The target was a UPF0033 domain-containing protein from Euryarchaeota.

Target sequence: MELKLKQIEDGVFELDVRGNACPFPQIYTELALKKIGDARLEIITDNPPSARDLPIVLKKRGYQVESEKEGDHWRIKIWK

Starting nanobody, numbered sequentially along the chain: EVQLVESGGGLVQAGGSLRLSCVASGIIIIYNYIAWYRQPPGNERDWVATISEDRTYYADSVKGRFTVSRDNAKNTLYLQMNSLEPEDTATYYCWDIENEIWGQGTLVTVSS

A model of the two together, with the target as the first chain:
């Protein structure tokens, strides 16, 4: 498995995890956050349980999180 | 050089228990995401569990039966397997997600 982070702006990274069921969207998000440090992260997921639970978990860990449904997937924006 | 070496595989009867070990070198195991995978005969590798510094994740098929733990002083990851069933028969691998390094595998055979 390869973590394919895409820099979409200065200090903002995107990670597409569509096609993954629980718990992989969370695992990959945590790995990305470890790798990018203080940069902002946007996650793309098509897994409804992950879209519901990931913002809850990350807010408890002290992140700011916004989630928006974009057609057939969710975009989850994560920063500190 | 990062290396992972699995051991502890063998033949066990259904309902039994077995503990696998994964000894790491070239990394400090507590700081890396390390996963256990298994490959049943003639099938693709299936995810079993992942451990990070502060949490552990399990596949639904093994929840409640398998436990991942580690001994940081020995830089070793363990997979405790209880209530084994014939479908648990596989070669078990540990995998360092961040360095993309696989171990050589250790074979577990569960007989009925």
């Amino acid at each position: 498995m390869e973590l394919k982070l895409k820099q979409i702006e200065d200090g903002v990274f995107e990670l597409d995890v569509r096609g993954n069921a629980c718990p992989f969207p969370q695992i990959y998000t945590e790995l990305a956050l470890k790798k990018i440090g203080d940069a902002r992260l946007e996650i793309i997921t098509d897994n409804p349980p992950s879209a519901r639970d990931l913002p809850i978990v990350l807010k408890k860990r002290g992140y700011q999180v916004e989630s928006e449904k974009e057609g057939d997937h969710w975009r989850i924006k994560i920063w500190k | 050089e990062v290396q992972l070496v699995e051991s502890g595989g063998g033949l066990v009867q259904a309902g039994g228990s077995l503990r696998l070990s994964c000894v790491a070198s070239g990394i400090i195991i507590i700081y890396n995401y390390i996963a256990w995978y298994r490959q049943p005969p003639g099938n693709e590798r299936d995810w079993v569990a992942t451990i990070s510094e502060d949490r552990t994740y399990y596949a639904d098929s093994v929840k409640g039966r398998f436990t991942v733990s580690r001994d940081n002083a020995k830089n070793t990851l363990y997979l405790q397997m209880n209530s084994l069933e014939p479908e648990d028969t596989a070669t078990y691998y540990c995998w360092d997600i961040e360095n993309e390094i696989w171990g050589q595998g250790t074979l577990v055979t569960v007989s009925s």

All structures and binding outcomes described here came from prediction, and none was measured.

## Variant 1: Glu98

Changing the binder's glutamate 98 to aspartate was predicted to be harmful, so the starting design remained the baseline. In CDR3, Glu98 had rested against the target's Leu31 and Lys34 and formed a salt bridge with that lysine. Aspartate keeps the charge but is one methylene shorter, so reach may have mattered, although the variant could not be placed reliably enough to tell.

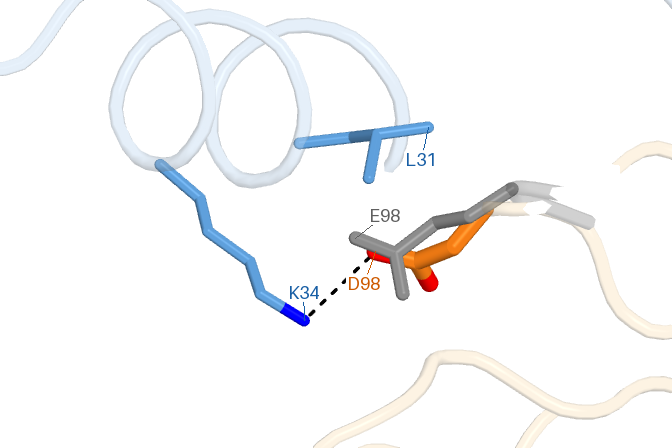
Glutamate 98 to aspartate beside target Leu31 and Lys34, with the old side chain in gray, the new one in orange and target residues in blue. Only one of the repeated predictions is pictured each time, with dashes for its possible hydrogen bonds; the text goes by what most predictions agree on, which may be fewer bonds.

## Variant 2: Tyr57, Trp95 and Glu98

Tyrosine 57 to valine, tryptophan 95 to phenylalanine and glutamate 98 to glutamine together ranked lower than the baseline. Tyr57, in CDR2, had lain against target Pro23 and Ile27 and hydrogen-bonded to Glu30, while Trp95 in CDR3 only grazed target Met1. No dependable binding mode emerged. Valine cannot supply tyrosine's hydrogen bond, nor glutamine a salt bridge, but their separate costs were unknown.

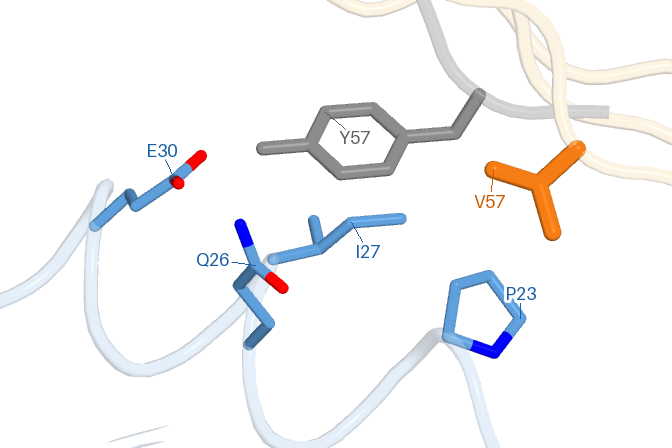
Tyrosine 57 to valine, with target Pro23, Gln26, Ile27 and Glu30.

## Variant 3: Tyr33 and Arg55

With tyrosine 33 changed to glutamate and arginine 55 to lysine, predicted binding was weaker. Tyr33 in CDR1 had covered target Ile27 and Leu31 and hydrogen-bonded to Glu30, which also formed a salt bridge with the binder's Arg55 in CDR2. The new complex was uncertain, but trading a ring for a negative charge so near Glu30 was a plausible liability.

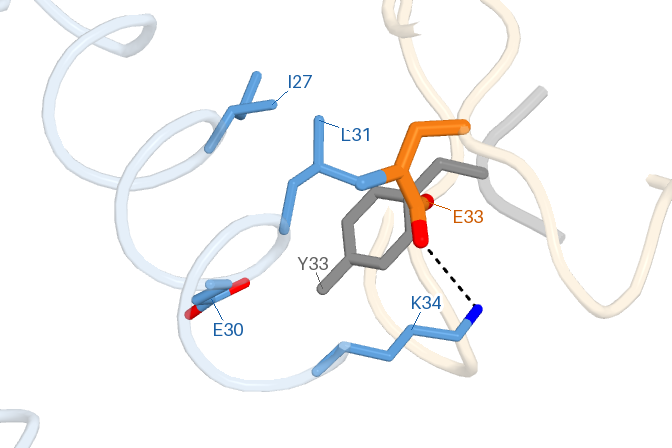
Tyrosine 33 to glutamate, with target Ile27, Glu30, Leu31 and Lys34.

## Variant 4: Ile30, Tyr31 and Ile97

Isoleucine 30 to arginine, tyrosine 31 to aspartate and isoleucine 97 to methionine scored above the baseline, and all three were carried forward. In CDR1, position 30 had no lasting target contact before or after, and position 31 kept its backbone hydrogen bond to target Lys34. In CDR3, Met97 leaned on target Ile27, whereas isoleucine had touched Met1 and Leu31. The binder's Tyr33 also gained packing against target Glu30. This repacking may have helped, but no single change could be credited.

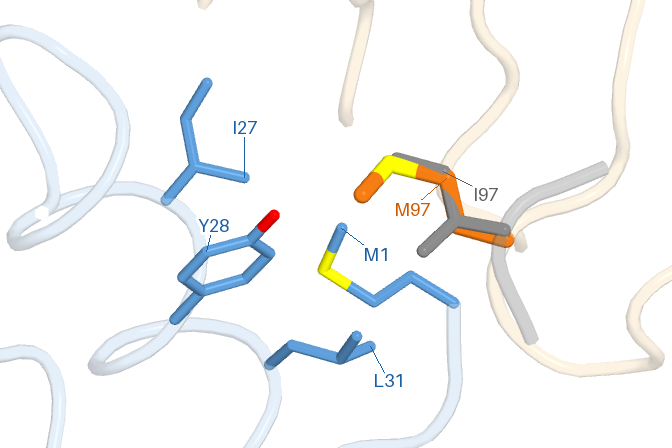
Isoleucine 97 to methionine, with target Met1, Ile27, Tyr28 and Leu31.

## Variant 5: Thr50, Tyr57 and Glu98

Threonine 50 to glutamate, tyrosine 57 to methionine and glutamate 98 to isoleucine ranked far lower than the new baseline. Thr50 in CDR2 had sat against target Ile27, Tyr57 by now hydrogen-bonded to both target Gln26 and Glu30, and Glu98 paired with Lys34. The variant found no convincing orientation, perhaps because it brought a charge to a nonpolar contact while removing the hydroxyl and the salt bridge.

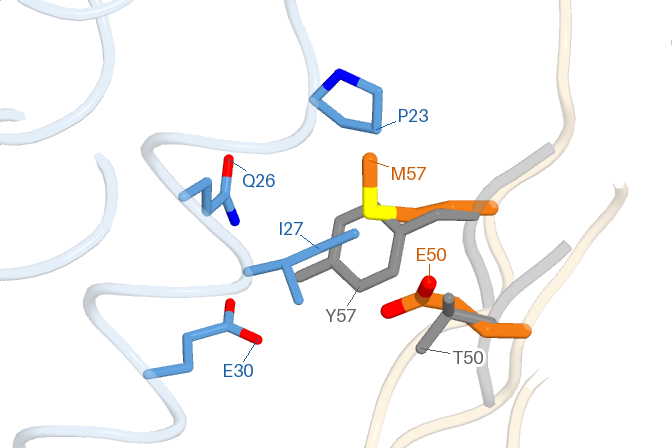
Tyrosine 57 to methionine and threonine 50 to glutamate, overlaid on the baseline's pose with target Pro23, Gln26, Ile27 and Glu30.

## Variant 6: Asp31, Tyr57 and Glu98

A variant combining aspartate 31 to glutamine, tyrosine 57 to tryptophan and glutamate 98 to tryptophan was predicted to bind much more weakly. Its contacts were unresolved. Asp31 had bonded to target Lys34 through its backbone, which glutamine could also offer. The tryptophans therefore seemed likelier causes, since they added bulk without reproducing the Tyr57 hydroxyl or the Glu98 charge.

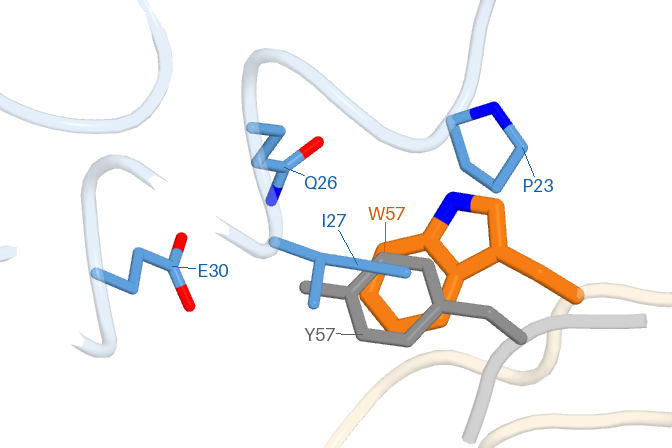
Tyrosine 57 to tryptophan, with target Pro23, Gln26, Ile27 and Glu30.

## Variant 7: Ser52, Arg55 and Glu98

Changing serine 52 to lysine, arginine 55 to tyrosine and glutamate 98 to asparagine was predicted to be very harmful. Ser52 in CDR2 had only brushed target Glu30, while Arg55 and Glu98 had formed salt bridges with target Glu30 and Lys34, respectively. Neutral replacements could not keep those pairings, and the added lysine apparently did not compensate, though the modelled geometry was unreliable.

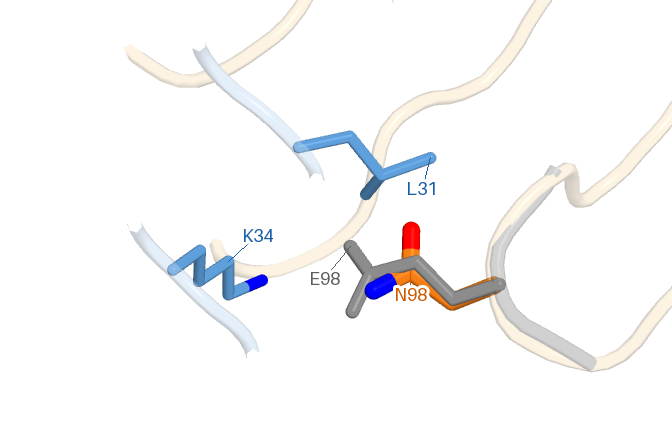
Glutamate 98 to asparagine, overlaid on the baseline's pose with target Leu31 and Lys34.

## Variant 8: Met97 and Glu98

Methionine 97 to leucine with glutamate 98 to histidine scored far below the baseline. These CDR3 neighbors had met target Ile27, Leu31 and Lys34, and their replacements yielded no trustworthy complex. Leucine stays hydrophobic, whereas a mostly neutral histidine gives up the attraction to Lys34. The lost charge was a reasonable suspect, but leucine's branched shape could also have contributed.

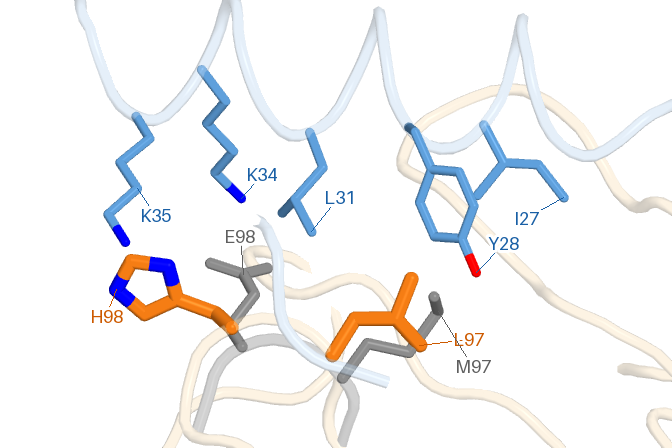
Methionine 97 to leucine and glutamate 98 to histidine, with target Ile27, Tyr28, Leu31, Lys34 and Lys35.

## Variant 9: Ser52 and Tyr57

After serine 52 was changed to tyrosine and tyrosine 57 to leucine, predicted binding was far weaker. The binder's placement became uncertain. Leucine could not replace the hydrogen bonds from Tyr57 to target Gln26 and Glu30, and a ring at position 52 may have crowded Glu30, which the small serine had just reached.

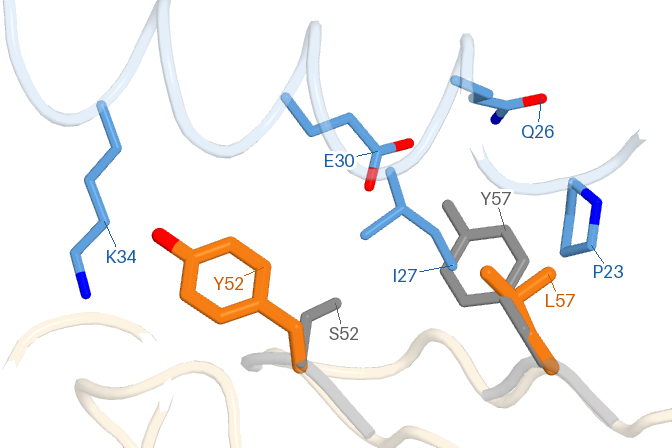
Tyrosine 57 to leucine and serine 52 to tyrosine, overlaid on the baseline's pose with target Pro23, Gln26, Ile27, Glu30 and Lys34.

## Variant 10: Tyr57

Tyrosine 57 to histidine, made alone, ranked lower. Histidine still touched target Pro23 but lost the packing against Ile27 and the hydrogen bonds to Gln26 and Glu30. Elsewhere, the binder's Trp95 lost contact with target Met1. The smaller ring seemed unable to span the distance from the proline to the polar side chains of the target helix.

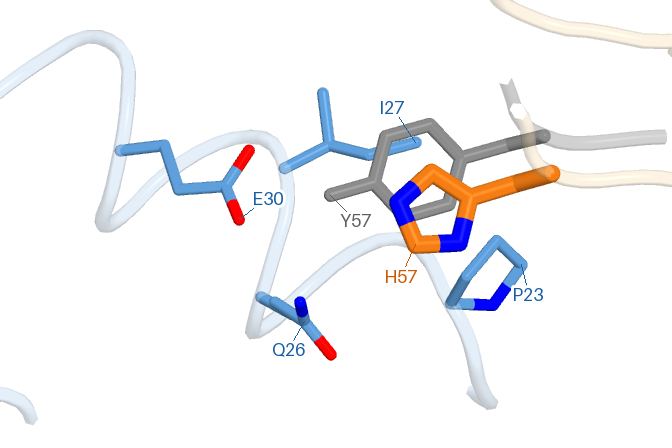
Tyrosine 57 to histidine, with target Pro23, Gln26, Ile27 and Glu30.

## Variant 11: Asp54

Aspartate 54 to phenylalanine was predicted to be helpful and entered the baseline. Asp54 in CDR2 had formed a salt bridge with target Arg61 in the starting design, but by this stage had no persistent partner. Phenylalanine settled against target Glu30 and Arg61, probably exploiting the flat or nonpolar surfaces that even charged side chains offer a ring.

The binder's Arg55 was also no longer close to the similarly charged Arg61, and Met97 shifted from target Ile27 to Tyr28. One possible cost appeared as the binder's Glu100 came near target Glu2.

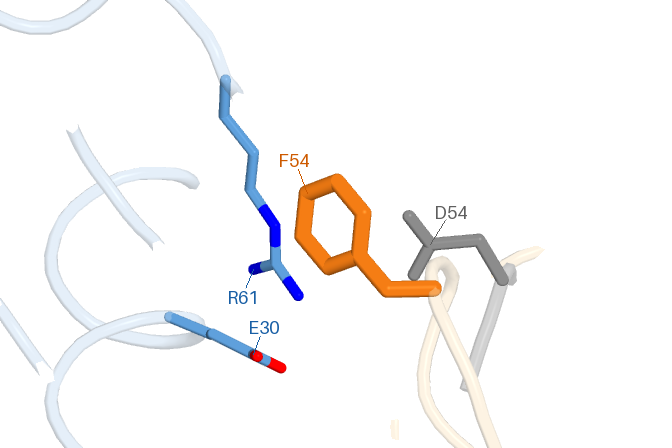
Aspartate 54 to phenylalanine, with target Glu30 and Arg61.

## Variant 12: Thr50

Threonine 50 to phenylalanine scored far below the updated baseline. Both side chains contacted target Ile27, so the ring gained no new partner, and the binder's Tyr33 lost its hydrogen bond to target Glu30. The extra volume probably disturbed the neighboring fit.

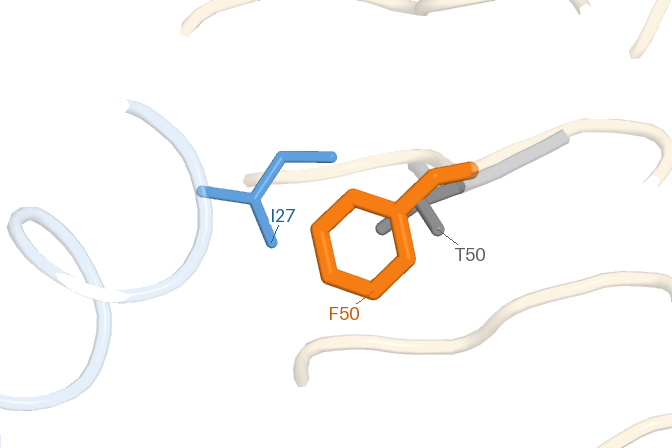
Threonine 50 to phenylalanine, with target Ile27.

## Variant 13: Tyr57 and Glu98

With tyrosine 57 changed to isoleucine and glutamate 98 to tryptophan, the nanobody was predicted to bind far more weakly. Tyr57 had stretched across target Pro23, Gln26 and Ile27 to Glu30, while Glu98 held Lys34. No clear arrangement emerged for the replacements, and their hydrophobic surface presumably could not make up for the missing polar bonds.

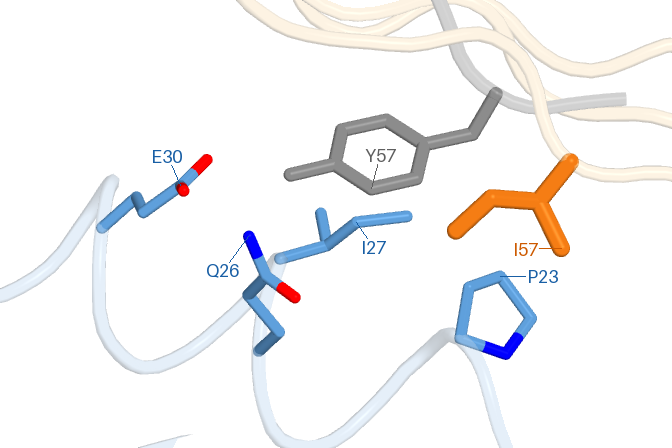
Tyrosine 57 to isoleucine, with target Pro23, Gln26, Ile27 and Glu30.

## Variant 14: Phe54, Tyr57 and Glu98

Phenylalanine 54 to alanine, tyrosine 57 to phenylalanine and glutamate 98 to tryptophan ranked much lower. The changes removed the ring that met target Glu30 and Arg61, the hydroxyl directed at Gln26 and Glu30, and the charge paired with Lys34. With all of these gone and the model ambiguous, the value of the hydroxyl alone remained open.

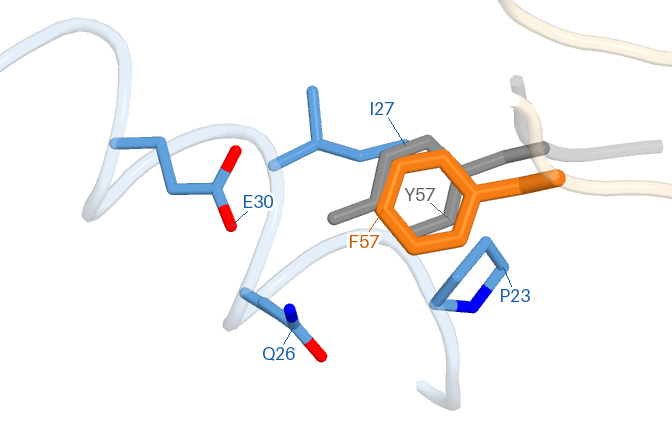
Tyrosine 57 to phenylalanine, with target Pro23, Gln26, Ile27 and Glu30.

## Variant 15: Asn32 and Phe54

Asparagine 32 to histidine with phenylalanine 54 to tyrosine gave stronger predicted binding, and both changes were kept. His32 in CDR1 only skimmed target Lys34, as asparagine had, and Tyr54 preserved the packing against target Glu30 and Arg61. The binder's Met97 returned from target Tyr28 to Ile27. These similar contacts did not explain the gain or show which change produced it.

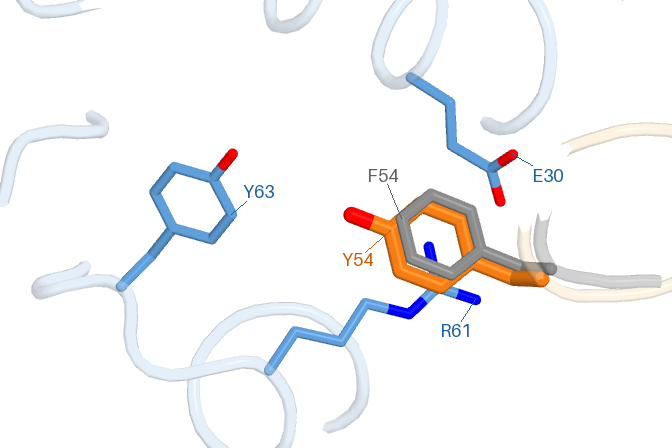
Phenylalanine 54 to tyrosine, with target Glu30, Arg61 and Tyr63.

## Variant 16: Tyr57

Tyrosine 57 to threonine was predicted to be very harmful. Threonine reached only target Pro23, giving up Gln26, Ile27 and Glu30, and the binder's Ser52 lost a hydrogen bond it had by then formed to Glu30. The binder's Arg55 picked up contact with Gln26 and a salt bridge with Glu30, but also approached the positive target Arg61. That rearrangement was evidently a poor substitute for tyrosine.

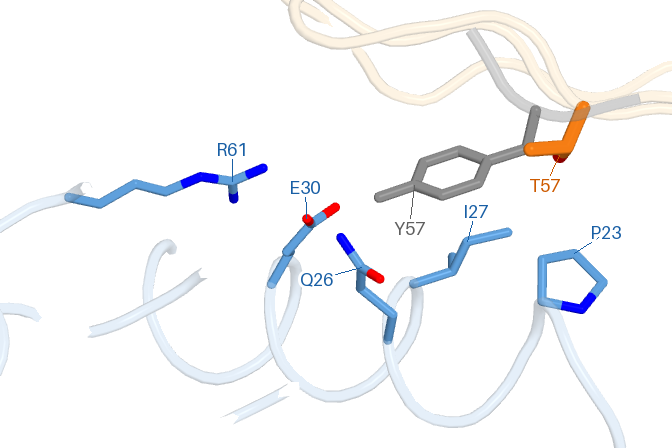
Tyrosine 57 to threonine, with target Pro23, Gln26, Ile27, Glu30 and Arg61.

## Variant 17: Glu100

Glutamate 100 to aspartate ranked higher and was retained. Glu100 in CDR3 had touched target Met1 and Glu2 and hydrogen-bonded to the Glu2 backbone, whereas Asp100 touched only Met1. Meanwhile, the binder's Met97 left target Ile27 and formed a backbone-to-backbone hydrogen bond with Met1. The shorter acid may have eased repulsion from Glu2 and let the loop settle against the target's N-terminus.

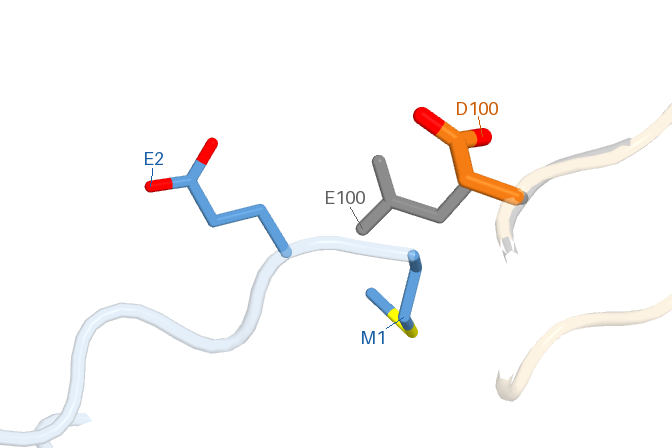
Glutamate 100 to aspartate, with target Met1 and Glu2.

## The resulting design and what the predictions favored

Variant 17 was the best design overall, ranking far higher than the start with a confidently predicted interface. It carried Arg30, Asp31, His32, Tyr54, Met97 and Asp100 in place of the original residues.

Final sequence: EVQLVESGGGLVQAGGSLRLSCVASGIIIRDHYIAWYRQPPGNERDWVATISEYRTYYADSVKGRFTVSRDNAKNTLYLQMNSLEPEDTATYYCWDMENDIWGQGTLVTVSS

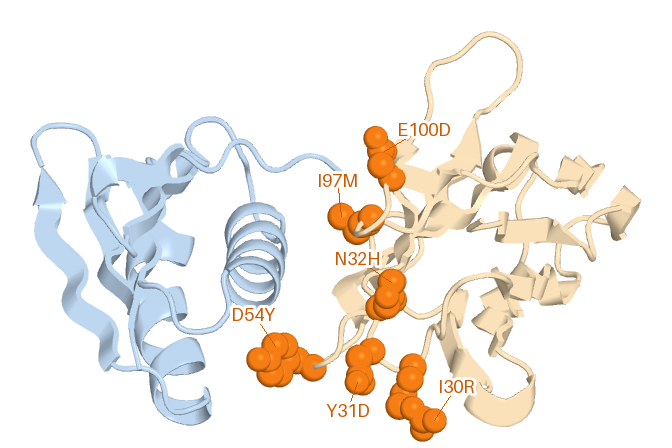
The final complex, with the target in pale blue, the binder in pale orange and side chains that differ from the start as orange spheres.

The predictions favored a binder that combined packing with polar bonds along the target helix from Phe24 to Lys34. At one end, the binder's Tyr57 covered Pro23, Gln26 and Ile27 while hydrogen-bonding to Gln26 and Glu30. At the other, its Glu98 lay against Leu31 and paired with Lys34. Every variant that replaced either ranked lower, although only histidine and threonine at 57 and aspartate at 98 were tested alone.

Between them, the binder's Tyr33 hydrogen-bonded to target Glu30, and the small Thr50 fitted against Ile27. Framework Trp47 covered target Pro23 and Phe24 but was never varied, and binder position 31 reached Lys34 through its backbone with either tyrosine or aspartate.

The gains traceable to single changes came from an aromatic ring at position 54, facing target Glu30 and Arg61, and a shorter acid at 100, where Trp95, Met97 and Asp100 gathered around target Met1. Overall, the predictions favored keeping those features along with tyrosine at 57 and glutamate at 98. They argued against a bulky ring at 50, a smaller side chain at 57 or a shorter acid at 98 and, less certainly because the changes were combined, against an acid at 33 or a neutral residue at 98.